# Editing an antibody Fv against an N-acetyltransferase domain-containing protein

The target is an N-acetyltransferase domain-containing protein, possibly a single domain of it, and the binder is an antibody Fv. Structures and binding changes alike are computed rather than measured, reflecting how a model judges each variant's interface.

Target sequence: MPQVEIRPATPDRFDDAQRALGGGGDGRSCQCQWWTITNADFQRSSTEERRELLRAELQDGLPPALIAYVDGEAAGWVRVGPRTRQVRLQRTKQLVSATQEPWDDESVWAVSCFVVRREHRGAGLTDRLLAAAIDFARSRGARLVEGYPVDPAEGRRKAANELYRGVVSTFERAGFREVARPTPDRAVVALELSA

Starting design: VH: EVQLVESGGGLVQPGGSLRLSCAASGFTSSRYSMTWVRQAPGKGLEWVSVINLLGHTYYADSVKGRFTISRHNSKNTLFLQMNSLRAEDTAVYYCARTKVGYGMNVWGQGTTVTVSS VL: DIQMTQSPSSLSASVGDRVTITCRASQSIDNDLNWYQQKPGKAPKLLIFAADRLKTGAPSRFSGSGSGTDFTLTISSLQPEDFATYYCQQDKSDYELTFGQGTKLEIK

Computed backbone of the complex, before any changes:
Amino acid sequence: MPQVEIRPATPDRFDDAQRALGGGGDGRSCQCQWWTITNADFQRSSTEERRELLRAELQDGLPPALIAYVDGEAAGWVRVGPRTRQVRLQRTKQLVSATQEPWDDESVWAVSCFVVRREHRGAGLTDRLLAAAIDFARSRGARLVEGYPVDPAEGRRKAANELYRGVVSTFERAGFREVARPTPDRAVVALELSA
Amino acid sequence: EVQLVESGGGLVQPGGSLRLSCAASGFTSSRYSMTWVRQAPGKGLEWVSVINLLGHTYYADSVKGRFTISRHNSKNTLFLQMNSLRAEDTAVYYCARTKVGYGMNVWGQGTTVTVSS
Amino acid sequence: DIQMTQSPSSLSASVGDRVTITCRASQSIDNDLNWYQQKPGKAPKLLIFAADRLKTGAPSRFSGSGSGTDFTLTISSLQPEDFATYYCQQDKSDYELTFGQGTKLEIK
């Protein structure tokens, strides 16, 4: 049975983060910066500039993500952290109207981006990453964790950022409750962490 | 504690130069947009310049070509190089931490620049 | 350039009064508008971000409203510590962070 370990994205794991993000799809070009900078800055930035933003995040004292390893090889990624560090969330009208939580509340965290290398998909790695993200948020004093999954049962055409949000069923299995559904195929989910 | 402290203000003649510093503590300034805002005596607030987390720089028309914003990430310090100073540049200069959509939520106490013969 | 115009320039009011200050943008800025309070000799403080979101820790008597071009700051019942100058500021373009000219609120 493959051995799965999940670790915080610390500075010494930057190359592992690059491997996890580079396993097919848009992860290499995005560098997980879709939610962390404005649309204008995203469109004006190069892949190298976004990579350096990620490096700077890992060097800041709170890891912005967790990395999944399968048999010692970097295989997956989940962004987890304060909602305030993910500034595009507040500038996304559907999300703004859907949440009651104060936007400057540092105890409100979000899980906003999953990347799983193609060769490791279908093995439950996203469920493990989400469970680890919840534990990480709890250990750092988060009061509540939000997610913004898609519902693939609604048969919608994908957009560039939709593949990385995760799916509703993954969050439901982890105990999240739906708090809003701005469109038929997109939900806002939340998990309150114990006081 | 999150803090910004400006320094480098003073008296300078028209046409002169001055370099302002803003030391950040309690946070990593390269993770934010950092901004200079000035206030002439008895007047309102005027945005001067911003450097975003990508390192892109932008300026108000009134200072464009004369002022240069920069930062030194290892020193966690923001700078404003002011050249070709004019009497109308006389002001208190504030640095501020800016996060788009969240406003300028951390301000320094300001440093005074006086441009006078 | 996006110009921000505040009204009135100054206002006299008594403790307990309801006060309204307006801010108009020369073009739509959606909800990308912030309000600041500044007391003499001090740096500005953020009160409201994104038009209507009260900064955590700011008094609940302050509220903001509006979108597009017309915005309002309301103080529901003035307190002695609210006599200050108030500025609106837009950040619609992530690189033009222009302020209104200010509204000085004085005790009557």
């Amino acid at each position: 049975m493959p051995q799965v370990e999940i670790r915080p994205a610390t500075p010494d794991r930057f190359d592992d983060a690059q491997r996890a993000l580079g396993g097919g799809g848009d992860g290499r070009s995005c560098q997980c910066q879709w939610w962390t900078i404005t649309n204008a800055d995203f469109q004006r930035s190069s892949t190298e500039e976004r990579r350096e933003l990620l490096r700077a995040e890992l060097q800041d004292g709170l890891p912005p993500a967790l990395i999944a390893y399968v048999d010692g090889e970097a295989a997956g990624w989940v962004r987890v952290g304060p909602r305030t560090r993910q500034v595009r969330l507040q500038r996304t009208k559907q999300l703004v109207s859907a949440t009651q939580e104060p936007w400057d509340d540092e105890s409100v965290w979000a899980v906003s981006c999953f990347v799983v290398r193609r060769e490791h998909r279908g093995a439950g790695l996203t469920d493990r990453l989400l469970a680890a993200a919840i534990d990480f948020a709890r250990s750092r004093g988060a009061r509540l964790v939000e997610g913004y999954p898609v519902d693939p049962a609604e048969g919608r055409r994908k957009a560039a950022n939709e593949l990385y949000r995760g799916v509703v069923s993954t969050f439901e299995r982890a105990g999240f409750r739906e708090v809003a559904r701005p469109t038929p195929d997109r939900a806002v989910v939340a998990l309150e962490l114990s006081a | 504690e999150v803090q910004l402290v400006e320094s480098g203000g003073g008296l300078v003649q028209p046409g002169g130069s001055l370099r302002l510093s803003c030391a950040a503590s309690g946070f990593t300034s390269s993770r934010y947009s950092m901004t200079w805002v000035r206030q002439a005596p008895g007047k309102g607030l005027e945005w001067v310049s911003v450097i975003n987390l990508l390192g892109h720089t932008y300026y108000a028309d009134s200072v464009k070509g004369r002022f240069t914003i920069s930062r030194h990430n290892s020193k966690n310090t923001l700078f404003l190089q002011m050249n070709s100073l004019r009497a109308e540049d006389t002001a208190v200069y504030y640095c501020a931490r800016t996060k788009v959509g969240y406003g300028m939520n951390v301000w320094g106490q300001g440093t005074t620049v006086t441009v006078s013969s | 350039d996006i110009q921000m115009t505040q009204s009135p320039s100054s206002l006299s009011a008594s403790v307990g009064d309801r006060v309204t200050i307006t801010c108009r943008a020369s073009q739509s800025i959606d909800n990308d508008l912030n309000w600041y309070q500044q007391k003499p000799g001090k740096a500005p403080k953020l009160l409201i971000f994104a038009a209507d979101r009260l900064k955590t820790g700011a008094p609940s008597r302050f509220s903001g409203s509006g979108s597009g071009t017309d915005f309002t700051l309301t103080i529901s019942s003035l307190q002695p510590e609210d006599f200050a100058t108030y500025y609106c500021q837009q950040d619609k373009s992530d690189y033009e962070l222009t302020f209104g000219q200010g509204t000085k609120l004085e005790i009557k």

Numbering is sequential along each chain and follows no antibody scheme. Binder residues carry the label VH or VL, and all others belong to the target.

The starting design sits on a largely helical surface. In CDR-H1, VH T28 hydrogen-bonds to target D60, and VH R31 lies against A56, E57 and D60. In CDR-H2, VH N52 and VH H56 hydrogen-bond to target D41 and E49, while VH L53 and VH L54 meet the target's own L53.

CDR-H3 places VH Y102 among target T84, V87, Q90, W103 and D104, with VL F49 alongside. VL D32 forms a salt bridge with target R91. Each design below is made from the best one so far, called the template, and compared with it.

1. Here VH Y102E sharply lowers predicted binding. The tyrosine rests against target T84, V87, Q90, W103 and D104 and hydrogen-bonds to the W103 backbone, whereas with glutamate the Fv cannot be placed reliably. Losing the ring and bringing a negative charge near D104 probably both hurt. The starting design remains the template.

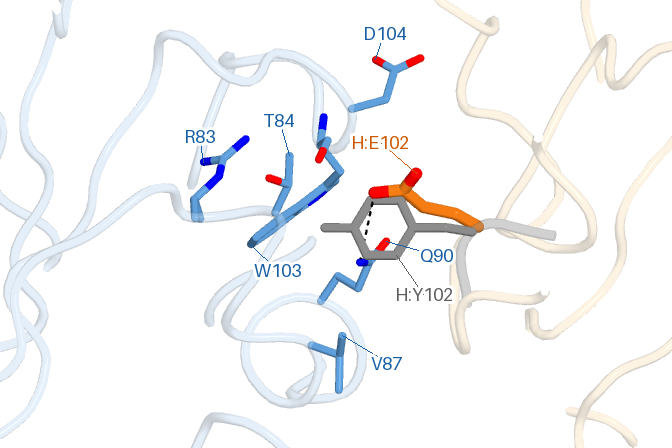
VH Y102E beside target T84, V87, Q90, W103 and D104, with the old side chain gray, the new one orange and target residues blue. Throughout, dashed lines are the polar contacts of just the one model drawn; the text counts only contacts that most of the models share.

2. Should VH S29I/Y58F/V100P be made, recognition of the target is predicted to improve. VH 29 has no lasting target contact either way. VH F58 settles against target R44, which the tyrosine only grazes, and VH P100 keeps the valine's contact with T38 but not R91. Elsewhere, VL D91 gains a salt bridge and a backbone hydrogen bond to target R91, VL K92 loses its bond to that residue, and VL D94 no longer crowds the like-charged D41. Proline may stiffen CDR-H3 usefully, but no single edit can take the credit. All three enter the template.

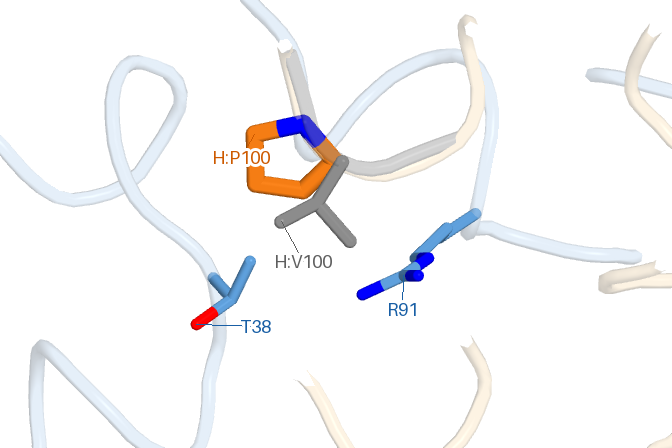
VH V100P with target T38 and R91.

3. Summary for VH L53Y/Y102K with VL D94Q: a large predicted setback. In the template, VH L53 touches target I37 and L53, VH Y102 lies by W103, and VL D94 pairs with R91. The design has no dependable pose, so its new contacts are unknown. Removing an aromatic ring and a salt-bridge partner could both contribute. The template stays.

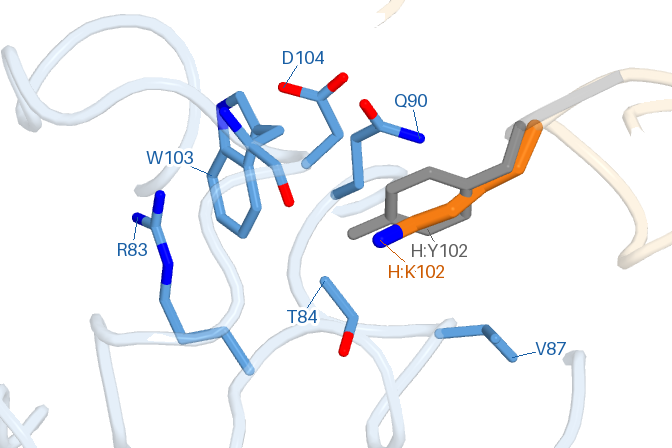
VH Y102K, laid onto the template's pose, near target T84, V87, Q90 and W103.

4. Here VH L54F/F58Y/Y102L greatly lowers modelled binding. VH F54 keeps the leucine's contacts and adds target I37, but VH Y58 again only brushes R44. VH L102 reaches target D104 while losing V87 and the hydrogen bond to the W103 backbone. Hydrophobic character alone may not replace the tyrosine, although the other edits could share the blame. None is kept.

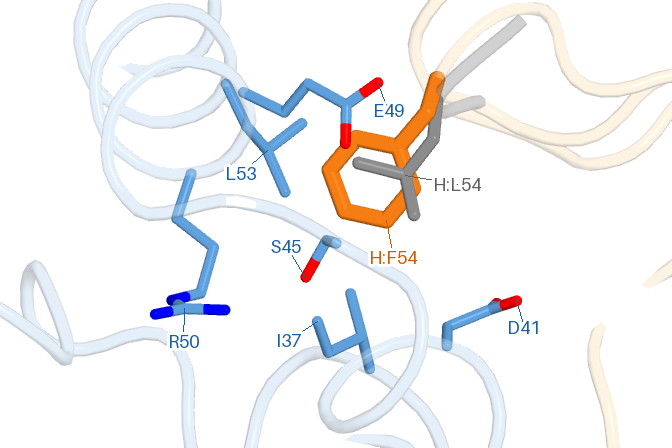
VH L54F among target I37, D41, S45, E49 and L53.

5. Should VH N52Y and VL F49Q/Y95H be made, recognition is expected to deteriorate severely. In the template, VH N52 hydrogen-bonds to target D41, VL Y95 bonds to D41 and R44, and VL F49 covers Q90, W103 and D104. No trustworthy arrangement emerges for the design, perhaps because two separate patches are disturbed at once. The template is unchanged.

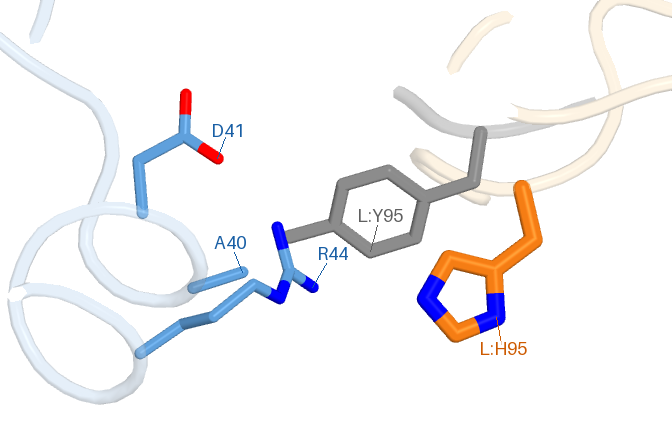
VL Y95H, overlaid on the template's pose, with target A40, D41 and R44.

6. Summary for VH G101E with VL F49R/L54Y: a major computed setback. VH E101 gains a salt bridge to target R91 but lacks the glycine's backbone bond to Q90. Meanwhile, VL D32 and VL D91 lose their own bridges to R91, suggesting that the new acid displaces established partners. VL R49 trades the phenylalanine's packing for a hydrogen bond to target Q90, and VL 54 stays peripheral. The edits are dropped.

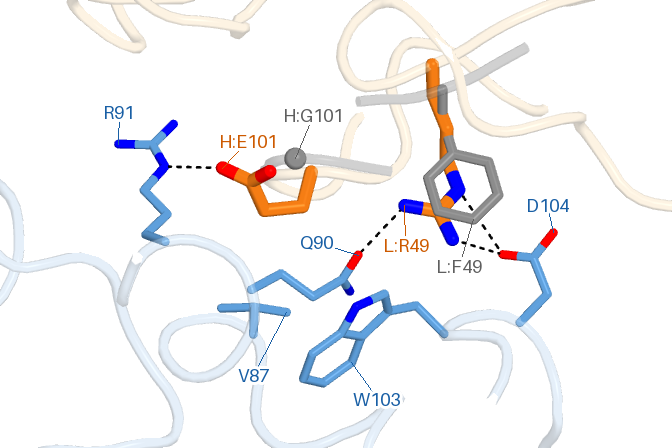
VL F49R and VH G101E near target Q90, R91, W103 and D104.

7. Here VH R31L raises predicted binding. Leucine lies against the same target residues as arginine: A56, E57 and D60. Elsewhere, VH H56 gains packing against E49, and VL Y95 loses contact with A40. Despite its acidic neighbours, the arginine forms no salt bridge in the model, so a compact, less flexible side chain may supply the same packing at lower cost. This design becomes the template.

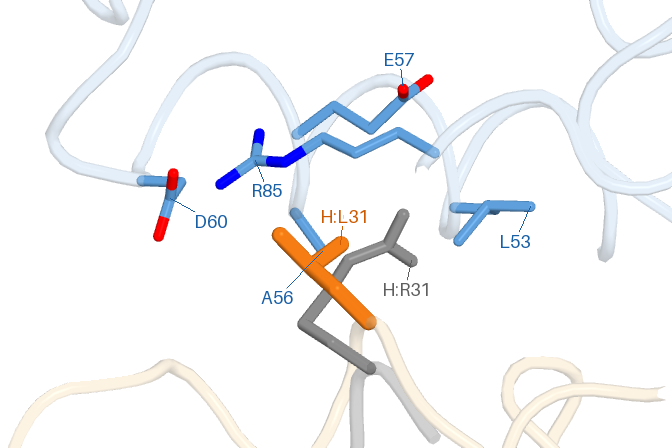
VH R31L beside target A56, E57 and D60.

8. Should VH K99N and VL R53N/L97P be made, predicted recognition continues essentially unaltered. VH N99 still touches target V87 but loses the lysine's hydrogen bond to the T84 backbone. VL N53 only skims Q90 and W103, VH G101 loses its bond to Q90, and VL 97 stays out of steady contact. The contacts do not explain why these losses cost so little. The template is retained.

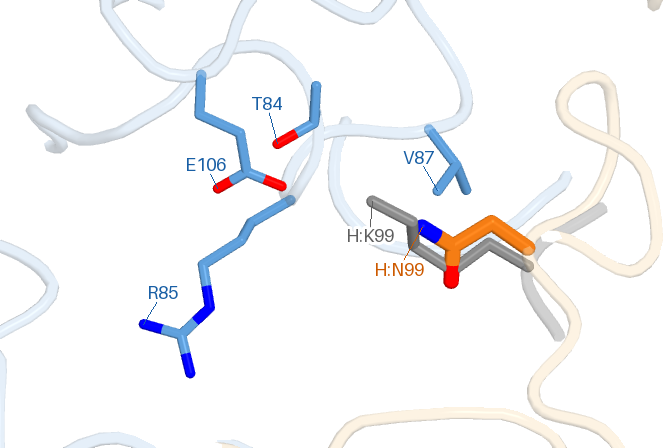
VH K99N with target T84, R85, V87 and E106.

9. Summary for VH L31H/N52K/Y102T: a severe setback in the prediction. The edits replace the leucine against target A56, the asparagine bonded to D41 and the tyrosine beside W103, and the resulting pose is too uncertain to read. Threonine seems too short to span the tyrosine's site, but its effect cannot be separated from the others. Nothing carries forward.

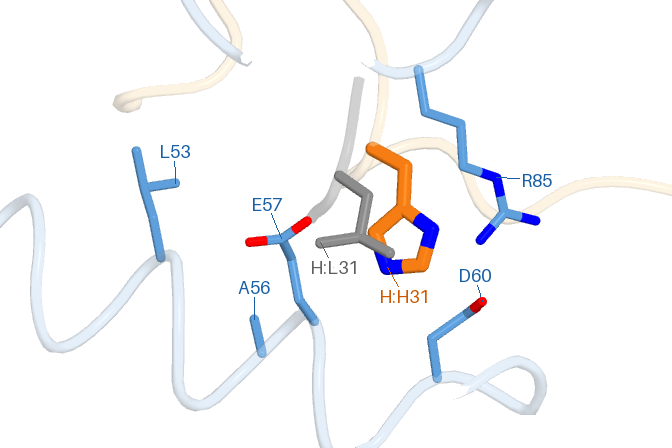
VH L31H near target A56, E57 and D60.

10. Here VL D91E keeps modelled binding about steady. Glutamate preserves both the salt bridge and the backbone hydrogen bond to target R91, so either length of acid appears to serve. VH K99 also gains a salt bridge to target E106, without a clear benefit. The template keeps its aspartate.

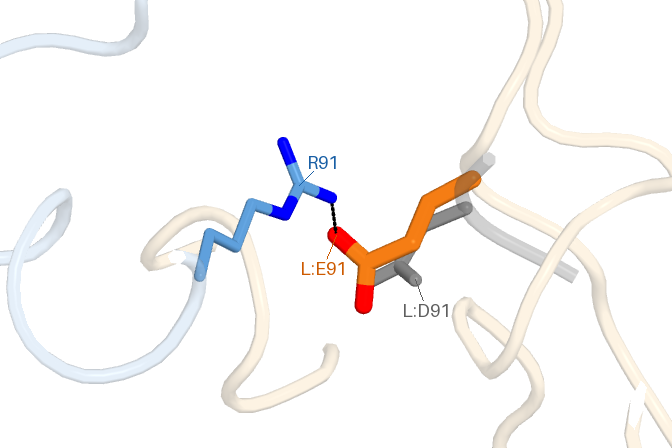
VL D91E with target R91.

11. Should VH G101S/Y102P and VL T56G be made, recognition is predicted to deteriorate. VH S101 loses the backbone bond to target Q90, and VH P102 has only glancing contact with Q90 and D104. VL G56 keeps its backbone bond to D104 but has no hydroxyl for the side-chain bond. CDR-H3 seems to shift, since VH P100 moves from target T38 to R85 and VH K99 approaches the like-charged R91. The template stands.

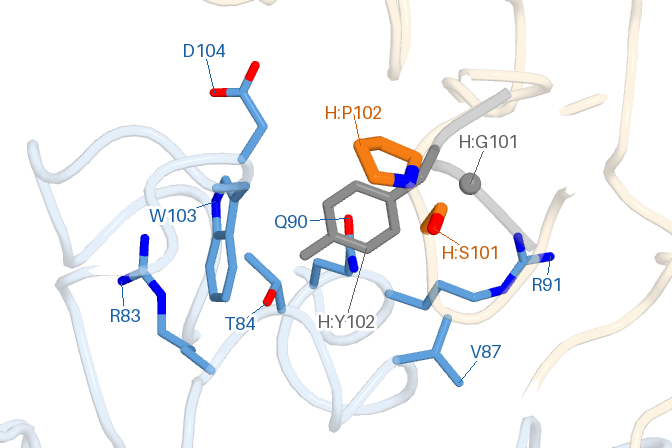
VH G101S/Y102P among target T84, V87, Q90, W103 and D104.

12. Summary for VH P100G with VL L54M/Y95L: a roughly neutral change in predicted binding. VH G100 gives up the proline's close fit against target T38, while VL M54 remains marginal at D104. VL L95 rests against target R44, which the tyrosine hardly reaches in this template. Small gains and losses may cancel, and the edits are not adopted.

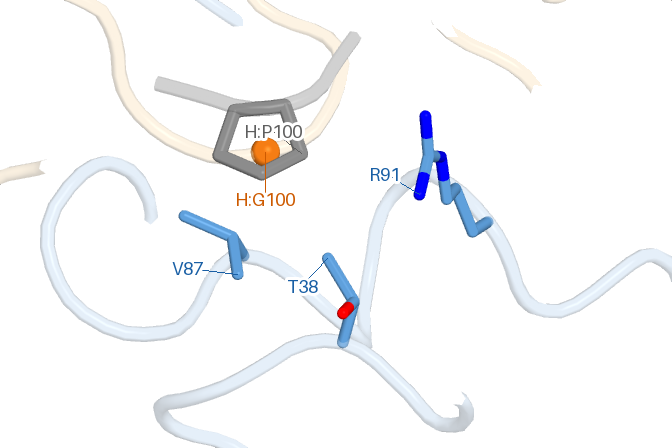
VH P100G beside target T38, V87 and R91.

13. Here VH Y102W lowers predicted binding. Tryptophan still meets target T84, V87, Q90 and W103, but the hydrogen bond to the W103 backbone disappears. The loss is smaller than with glutamate, which suggests that an aromatic ring does part of the job and that tyrosine's hydroxyl or exact shape does the rest. Tyrosine stays in the template.

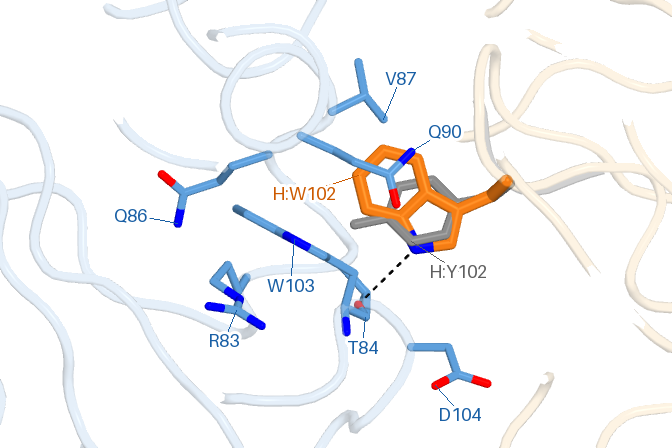
VH Y102W with target T84, V87, Q90 and W103.

14. Should VL D94E be made, recognition is expected to continue much as before. The longer acid keeps the salt bridge to target R91 and adds packing and a hydrogen bond at T38. It also comes close to the negative D41, and VL R53 loses its hold on Q90, which may offset the gains. The edit is left out.

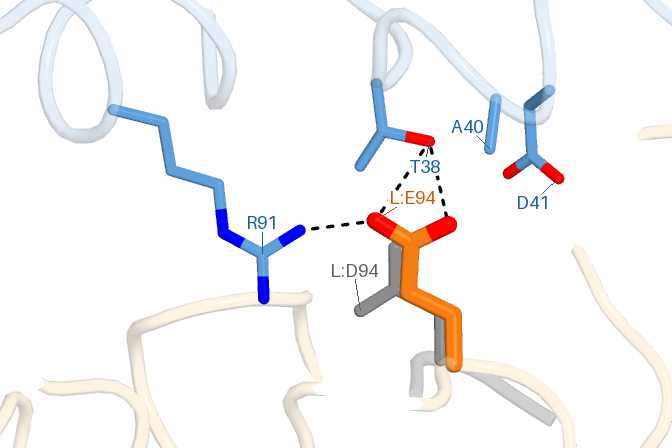
VL D94E near target T38, A40, D41 and R91.

15. Summary for VH L54R/Y102H with VL F49I: a large modelled setback. In the template, VH L54 fits against target D41, S45, E49 and L53, while VH Y102 and VL F49 both contact Q90 and W103. The design finds no convincing placement. Changing both rings around W103 is a plausible cause, though the arginine may also fit poorly. The template holds.

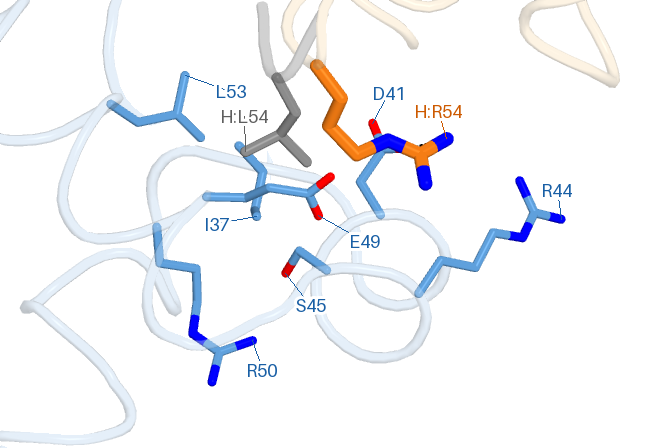
VH L54R among target D41, R44, S45, E49 and L53.

16. Here VH L31E strongly lowers computed binding. Glutamate loses the leucine's contacts with target A56 and E57 and puts its charge beside D60. VH L54 and VH H56 also lose their packing against E49. Repulsion from this acidic patch is the likely cause, and the template keeps leucine.

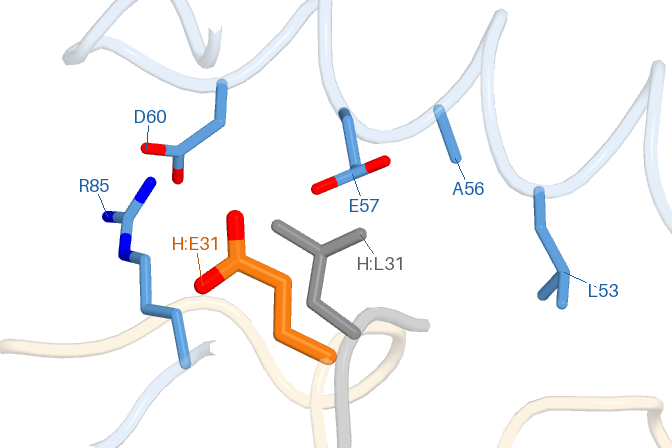
VH L31E beside target A56, E57 and D60.

The best design overall is design 7, which carries VH S29I/R31L/Y58F/V100P and an unchanged VL. It is predicted to bind better than the start, and its modelled interface is confident.

Final design: VH: EVQLVESGGGLVQPGGSLRLSCAASGFTISLYSMTWVRQAPGKGLEWVSVINLLGHTFYADSVKGRFTISRHNSKNTLFLQMNSLRAEDTAVYYCARTKPGYGMNVWGQGTTVTVSS VL: DIQMTQSPSSLSASVGDRVTITCRASQSIDNDLNWYQQKPGKAPKLLIFAADRLKTGAPSRFSGSGSGTDFTLTISSLQPEDFATYYCQQDKSDYELTFGQGTKLEIK

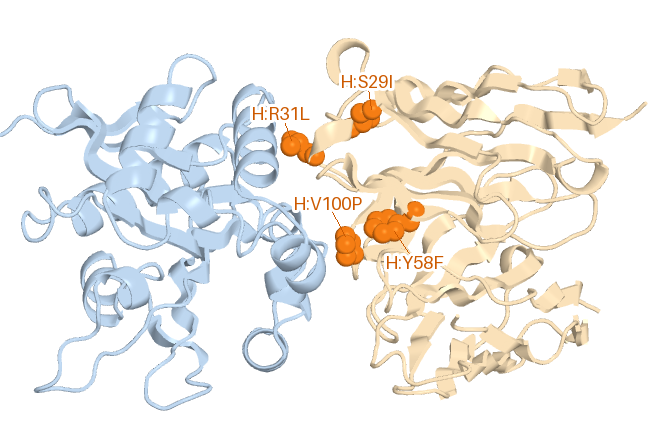
The whole final complex, with the target pale blue, the binder pale orange and side chains that differ from the start as orange spheres.

Against this target, the predictions favor a tyrosine at VH 102 that lies against target T84, V87, Q90 and W103 and bonds to the W103 backbone. Every design that replaces it fares worse, although only glutamate and tryptophan are tested alone. At VH 31, facing target A56, E57 and D60, they favor nonpolar leucine over arginine and strongly disfavor glutamate. VH I29, VH F58 and VH P100 are favored as a set.

Target R91 appears well served by the acids VL D32, VL D91 and VL D94, and either of the last two can be glutamate. Aromatic VL F49, small VH G101, hydrogen-bonding VH N52 and the leucines at VH 53 and VH 54 seem worth keeping, though that evidence comes only from combined edits. VH 99, VH 100 and VL 53 look more tolerant. The predictions argue most against losing the tyrosine, placing an acid beside target D60, and adding a new contact at the expense of established ones.